The target is a nuclear transport factor 2 family protein from Mycobacterium.

Target sequence: MYSRDELVAAHDHFMEVSQAAQHGGDWDDYCDLFTEDAVYVEHFLGVSHGREEIKKWFIPAMSAWPQMRYPLRWRTFDEQGGLVVFGVGNDMPDVDGNGPYSVESWTLLEYAGDNQWSREEDIYNPDTMLKMLGRWCEAAGIEFPVPPEPQT

Starting minibinder sequence: PAPRPRDVAALVREFVEIVRSGADDTPRLVELVERATAARPELLPSFSQEEIDEVIEPEIRSLYS

Structure prediction before any mutation:
């Protein structure tokens, strides 16, 4: 159990580190927000066990789409469960004026104290995501990148 | 039509319930997000923070009653 104020502050920090990584292209500090034994469940790209597996998988995955931004859409807090549950956009730039190029995903984070997280679970409609990214790649004149292989 | 805030709150509550239970139910999780956003697939206006505070958050708290 964690107070609402602590969960809010920790999630603000998580989002601040994420925003810095989105603009700088360096996700190492973001991955360090996960505990050594954290579990990261991305339902379509794979499950990673431990911070080192997360780094090996997540950093290349984010590098495939460096233009993508993840604006916060909504969030809620579960003090008893120590959870933050939120929706973010998965937004590509409107390169041709025919946007928006956006798909919402939902995330559940489990807090471990000390600005660290022991679990992330991400979910979205994968067909809608692939269609949006395909539209964007065509508009941008970019070949669709090959996704990195999930950690096994 | 756009889903009402209470209908979305029920979907978010079920998301939390499934994840906390440890159930392996990816197709259901996709359905929850799809239904919550179906009326706006290319425009994804967030719920206002008032909708979160007044409707969605209380539904999640009910998991612990």
């Amino acid at each position: 159990m964690y107070s609402r104020d602590e969960l809010v502050a920790a999630h603000d920090h998580f989002m601040e580190v994420s925003q810095a990584a989105q603009h700088g292209g360096d996700w190492d500090d973001y991955c360090d927000l996960f505990t050594e034994d954290a579990v990261y469940v991305e339902h379509f790209l794979g499950v990673s066990h431990g911070r080192e597996e997360i780094k090996k998988w997540f950093i290349p995955a984010m590098s495939a789409w460096p233009q993508m931004r993840y604006p916060l859409r909504w969030r809620t807090f579960d003090e008893q469960g120590g959870l933050v549950v939120f929706g973010v956009g998965n937004d590509m730039p409107d390169v041709d004026g025919n946007g928006p190029y956006s798909v919402e995903s939902w995330t559940l984070l489990e807090y471990a104290g000390d600005n660290q997280w022991s679990r992330e679970e991400d979910i979205y409609n994968p067909d809608t995501m692939l269609k949006m990214l395909g539209r964007w790649c065509e508009a941008a004149g970019i070949e669709f990148p090959v996704p990195p292989e999930p950690q096994t | 039509p756009a889903p009402r805030p209470r209908d979305v709150a029920a979907l978010v509550r079920e998301f939390v319930e499934i994840v906390r239970s440890g159930a392996d139910d990816t197709p259901r999780l996709v359905e929850l997000v799809e239904r919550a956003t179906a009326a706006r697939p290319e425009l994804l206006p967030s719920f206002s923070q008032e909708e979160i505070d007044e409707v969605i958050e209380p539904e999640i708290r009910s998991l612990y009653s």

All structures and binding outcomes described here are computed, and none has been measured.

## Variant 1: F15Y and V30D

Together, F15Y and V30D appear to impair predicted binding severely. In the starting design, which is the first baseline, binder F15 rests against target V85, W106, T107, L108 and I123, while binder V30 meets target F44, I123, N125 and P126. The variant cannot be placed reliably on the target. Adding a hydroxyl and a charge to these largely nonpolar patches may be costly, though either change could be responsible.

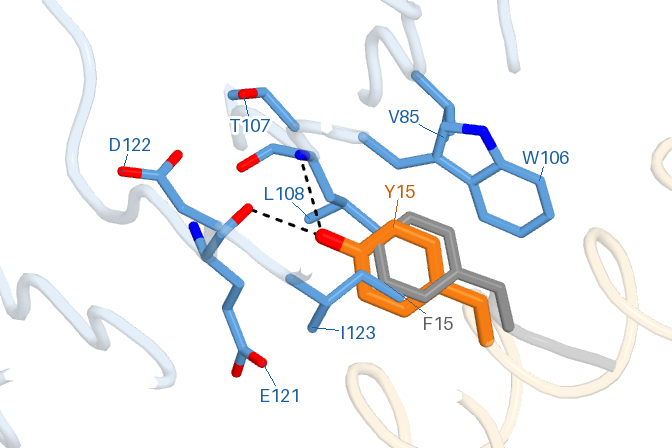
F15Y beside target V85, W106, L108 and I123, with the old side chain gray, the new one orange and target residues blue. In every panel, a dashed line is a polar contact in that particular model; only those that persist from model to model count as bonds in the text.

## Variant 2: E34P and L44Q

With E34P and L44Q, the modelled complex seems about as tightly bound as the baseline. P34 sits closer against target N125 than the glutamate does, while Q44 gives up the leucine's packing on target R73 and E104, only grazing R73. These effects may be small or may cancel.

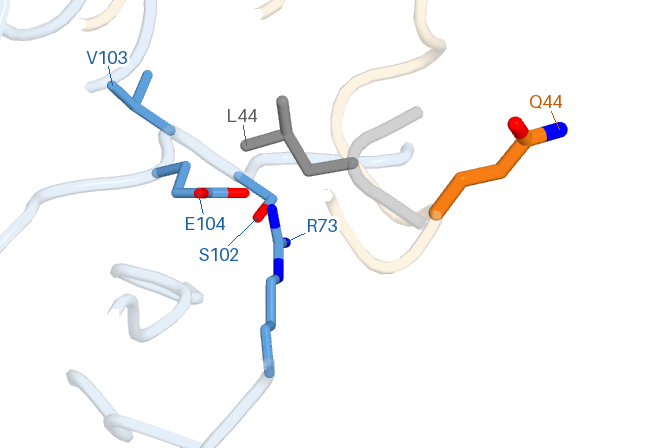
L44Q near target R73 and E104.

## Variant 3: A36Q

On this prediction, A36Q would make binding much weaker. The alanine, in the binder's second helix, fits against target W106, whereas the glutamine hardly reaches the ring. Binder V16 also loses target V85. A long polar side chain probably suits this spot poorly.

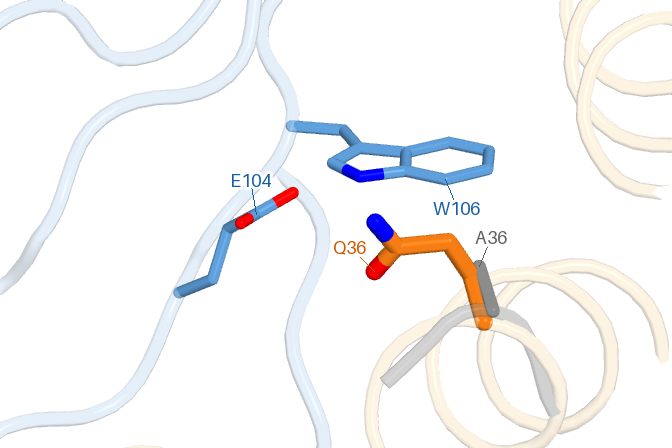
A36Q near target E104 and W106.

## Variant 4: A36G and Y64H

Carrying A36G and Y64H, the binder improves in predicted binding and becomes the baseline. Near the binder's C-terminus, H64 preserves the tyrosine's hydrogen bond to target D78 and its packing on D78 and Q80, but loses G81. G36 only skims target W106, yet binder L11 now leans on that ring and binder R40 forms a salt bridge with target E104. The helices may settle differently, but neither change can be credited separately.

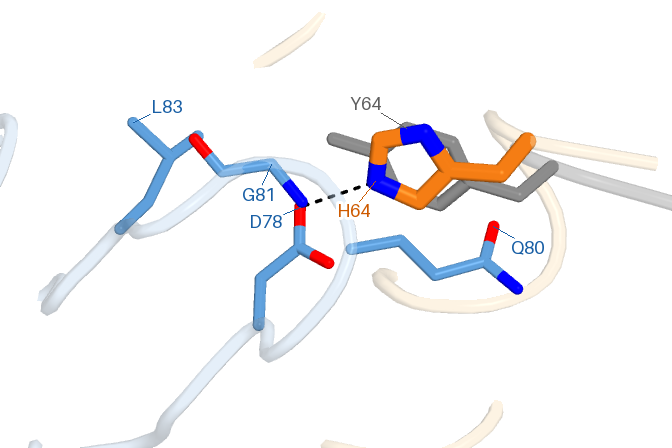
Y64H beside target D78, Q80, G81 and L83.

## Variant 5: P45F

P45F appears to have little effect on predicted binding. The proline merely brushes target R73, and the phenylalanine does no more with R73 and E104, so the added ring finds little surface to cover.

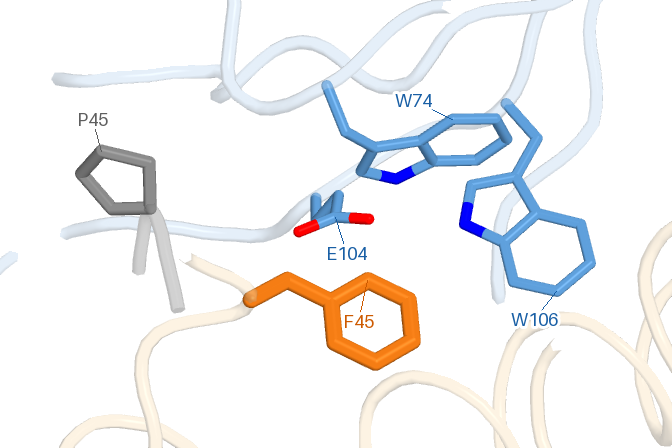
P45F near target W74, E104 and W106, with the old binder laid onto the new pose.

## Variant 6: L44Q

With L44Q alone, the modelled complex seems about as tightly bound as before. In this baseline the leucine is already only in glancing contact with target R73, as is the glutamine, leaving little hydrophobic packing to lose.

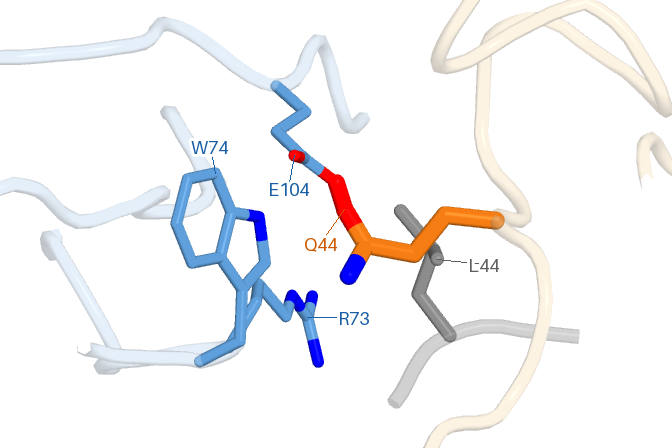
L44Q near target R73, W74 and E104, with the old binder laid onto the new pose.

## Variant 7: V12Y and V30Y

On this prediction, V12Y and V30Y would weaken binding greatly. Y12 retains the valine's contacts with target W74 and W106 and hydrogen-bonds to W74. Y30 bonds to the backbone of target H43 but leaves F44 and N125. Elsewhere, binder L11, T26 and I52 lose packing. One or both rings may be too bulky, outweighing the new bonds.

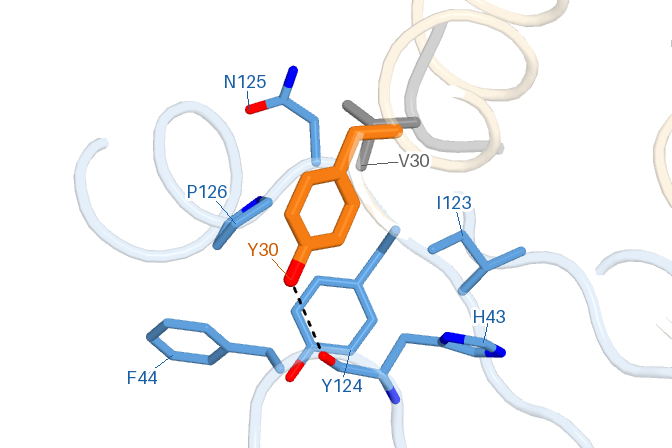
V30Y among target H43, F44 and I123 to P126.

## Variant 8: V33N and R61K

Carrying V33N and R61K, the binder is predicted to bind better and replaces the baseline. N33 keeps the valine's packing on target W106 and Y124, reaches I123, and hydrogen-bonds to the backbone of target E104 and N125. K61, like the arginine, pairs with target E79 while lying near the positive R4. Although binder D53 loses its salt bridge to target R4, the asparagine's bonds could explain the gain; neither change is tested alone.

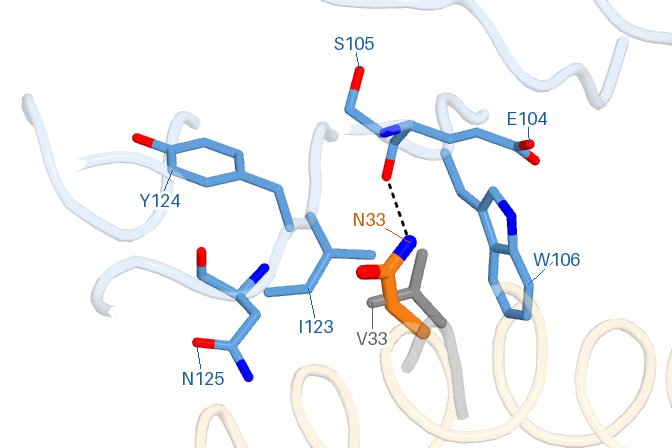
V33N beside target E104, W106, Y124 and N125.

## Variant 9: T26D and S46D

T26D and S46D appear to impair predicted binding sharply. T26 hydrogen-bonds to target H43 and nestles against H43 and F44, whereas D26 has only a marginal contact with H43. D46 exchanges the serine's packing and backbone hydrogen bond with target R73 for a salt bridge. The new charge pair seemingly fails to repay these losses.

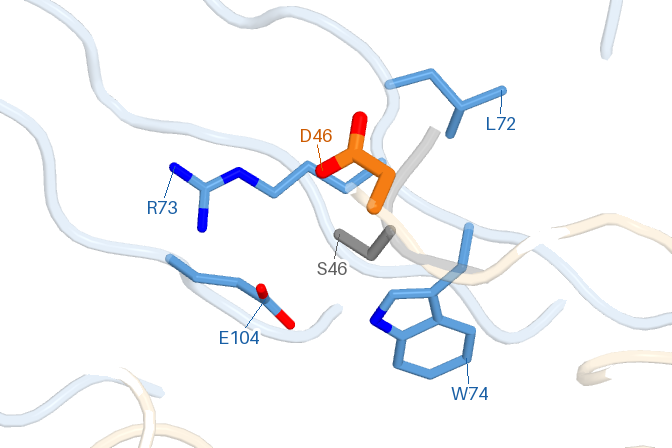
S46D near target R73, W74 and E104.

## Variant 10: P45E

With P45E, the modelled complex seems more tightly bound, and this variant becomes the baseline. The proline grazes target R73, while the glutamate has no lasting partner, so its own contacts do not explain the gain. Removing a helical proline may let neighbours adjust: binder R40 now packs on target R73, and binder Q49 on target W74.

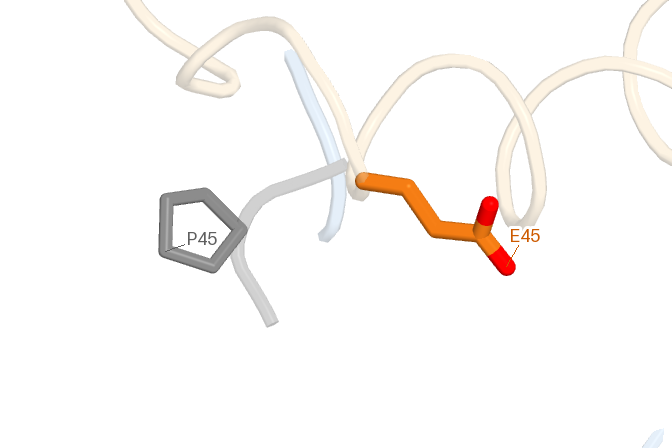
P45E, with the old binder laid onto the new pose and no target residue close enough to draw.

## Variant 11: R6E and F15W

On this prediction, R6E and F15W would leave binding essentially unchanged. Binder position 6 has no persistent target contact with either charge. W15 covers the same target residues as the phenylalanine, V85, W106, T107, L108 and I123, suggesting that this patch accommodates a larger aromatic ring.

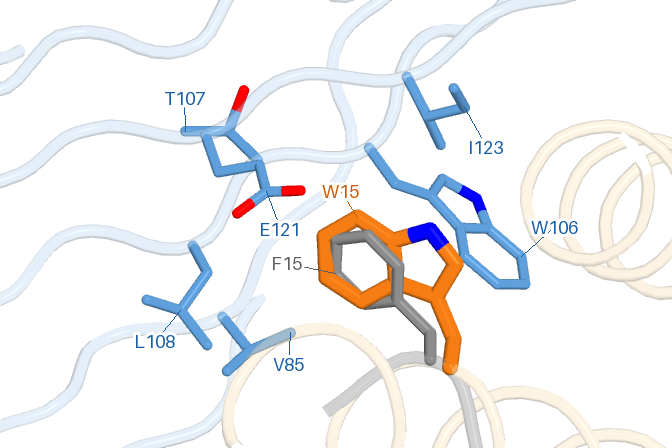
F15W beside target V85, W106, L108 and I123.

## Variant 12: A2P and F15W

Carrying A2P and F15W, the binder roughly matches the baseline in predicted binding. Position 2, in the binder's N-terminal loop, makes no stable contact as alanine or proline, and W15 again takes over the phenylalanine's partners.

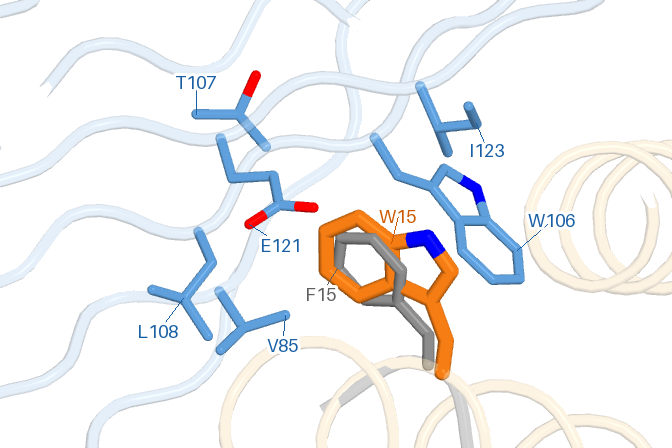
F15W with target V85, W106 to L108, E121 and I123.

## Variant 13: F15W

F15W alone appears to make little difference to predicted binding. The indole finds no partner beyond those of the phenylalanine, and neighbouring binder V16 loses target L108. The extra bulk seems tolerated without being useful.

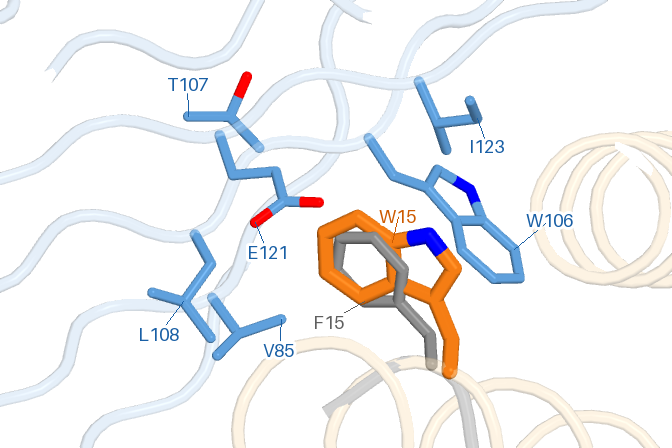
F15W against target V85, W106, T107, L108 and I123.

## Variant 14: V30Q and R40K

With V30Q and R40K, the modelled complex seems about as tightly bound as the baseline. Q30 keeps the valine's contact with target I123 and trades N125 for P126, so this site can apparently accept a neutral polar group. K40 preserves the salt bridge to target E104 but loses both the arginine's packing on target R73 and its closeness to that like charge.

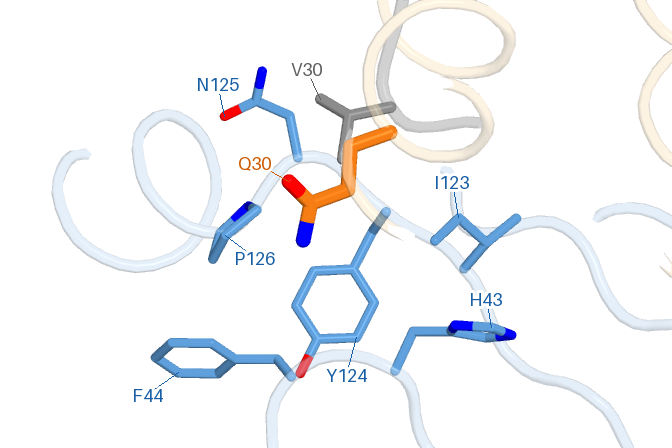
V30Q near target F44, I123, N125 and P126.

## Variant 15: L11D and D53N

On this prediction, L11D and D53N would make binding little different. D11 lies against target W106, which the leucine only skirts. N53 replaces the aspartate's packing on target W74 with faint contacts to W74, R75 and T76. Both positions may be peripheral, or their effects may offset.

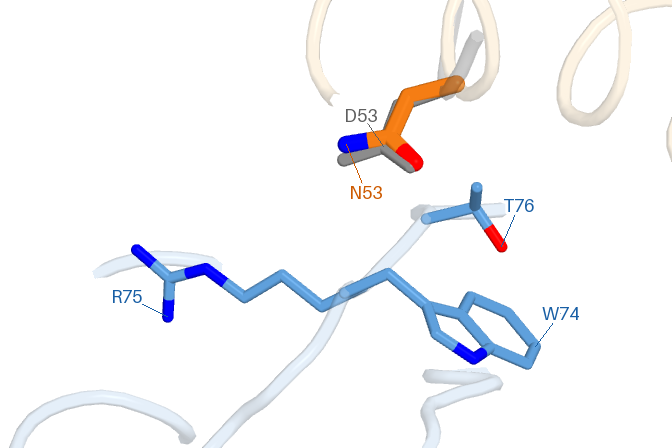
D53N near target W74, R75 and T76.

## Variant 16: F15L and V30D

Carrying F15L and V30D, the binder is greatly impaired in predicted binding, and no dependable binding orientation emerges. Leucine offers less surface to the patch around target W106, and aspartate puts a charge where valine meets target I123 and N125. V30D also occurs in the similarly disrupted variant 1, which makes it suspect, but both variants remove F15 too.

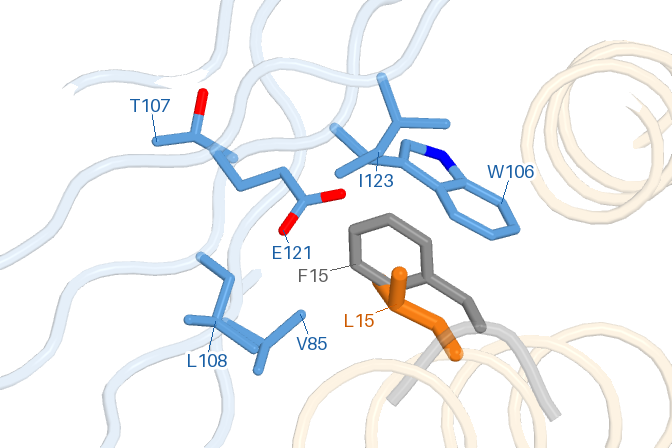
F15L beside target V85, W106, L108 and I123.

## Variant 17: P41D

P41D appears to leave predicted binding much as it is. The proline has no regular target contact, while the aspartate comes near the like charge of target E104. New hydrogen bonds from binder T37 to target E104 and W106 may offset any repulsion.

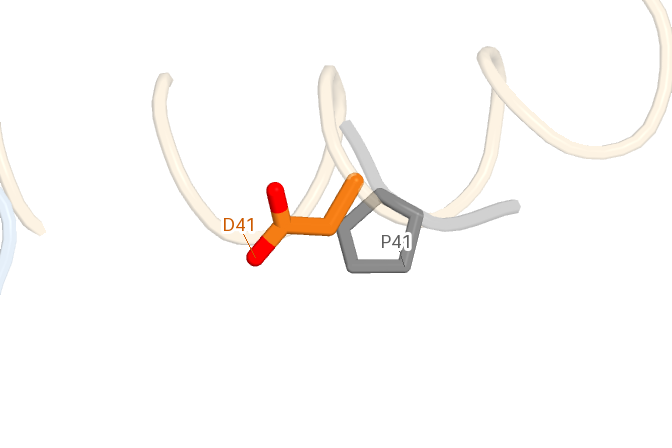
P41D, with no target residue close enough to draw.

## Variant 18: E34S and I56Y

With E34S and I56Y, the modelled complex seems far more loosely bound. S34 keeps the glutamate's hydrogen bond to target N125 but not its packing. Y56 extends the isoleucine's contact with target T76 to W74, while binder Q49 loses W74 and binder R40 loses target R73. Crowding by the tyrosine is plausible, particularly as position 34 accepts proline in variant 2, but remains unproven.

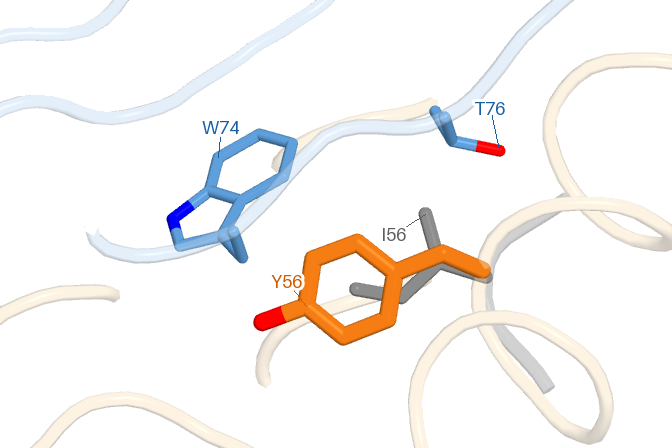
I56Y beside target W74 and T76.

## Variant 19: R40K

On this prediction, R40K alone would make binding much weaker. Lysine keeps the salt bridge to target E104 but loses the packing on target R73, and binder E57 loses its contact with target T76 and its hydrogen bond to the F77 backbone. Variant 14 shows the same local contacts for K40 without a penalty, so these alone cannot explain the result; V30Q may compensate there.

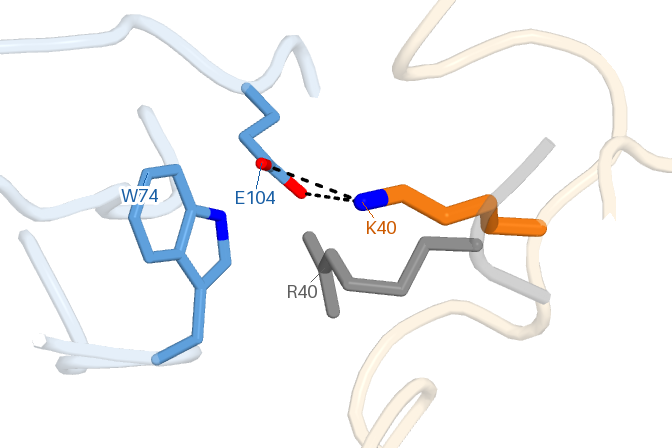
R40K near target W74 and E104, with the old binder laid onto the new pose.

## What the predictions favor

The best design is variant 10, which carries V33N, A36G, P45E, R61K and Y64H. It is predicted to bind far better than the start, with a confidently modelled interface.

Final sequence: PAPRPRDVAALVREFVEIVRSGADDTPRLVELNERGTAARPELLESFSQEEIDEVIEPEIKSLHS

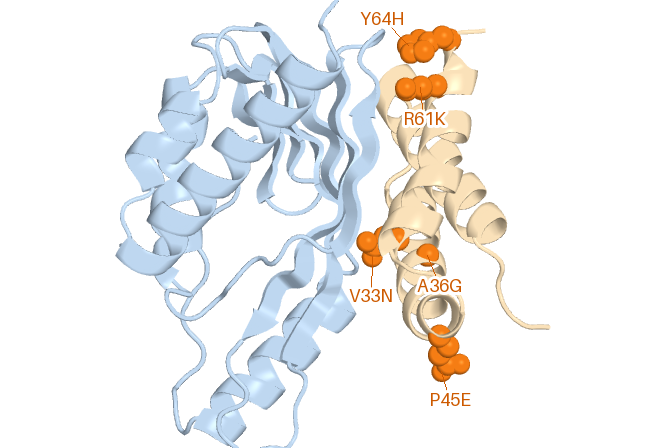
The whole final complex, with the target pale blue, the binder pale orange and the side chains that differ from the start as orange spheres.

The predictions favor a hydrophobic first helix against the target's strands: phenylalanine or tryptophan at binder position 15, over target V85, W106, L108 and I123, flanked by valines at 12, 16 and 19. In the second helix, they favor T26 against target H43 and F44, an uncharged residue of modest size at 30, asparagine at 33 to bond with the target backbone, and a very small residue at 36. Arginine is the safer partner for target E104 at position 40, and glutamate is preferred to proline at 45. In the third helix, the best model has binder I56 on target T76, with binder E57, K61 and H64 meeting target R4, E79 and D78, respectively.

The clearest changes to avoid are A36Q and R40K on its own. Aspartate at binder positions 26, 30 or 46, tyrosine at 12, 15, 30 or 56, and leucine at 15 also warrant caution, although each is seen only in a paired change. Throughout, an added hydrogen bond or salt bridge does not ensure stronger predicted binding when the surrounding packing is lost.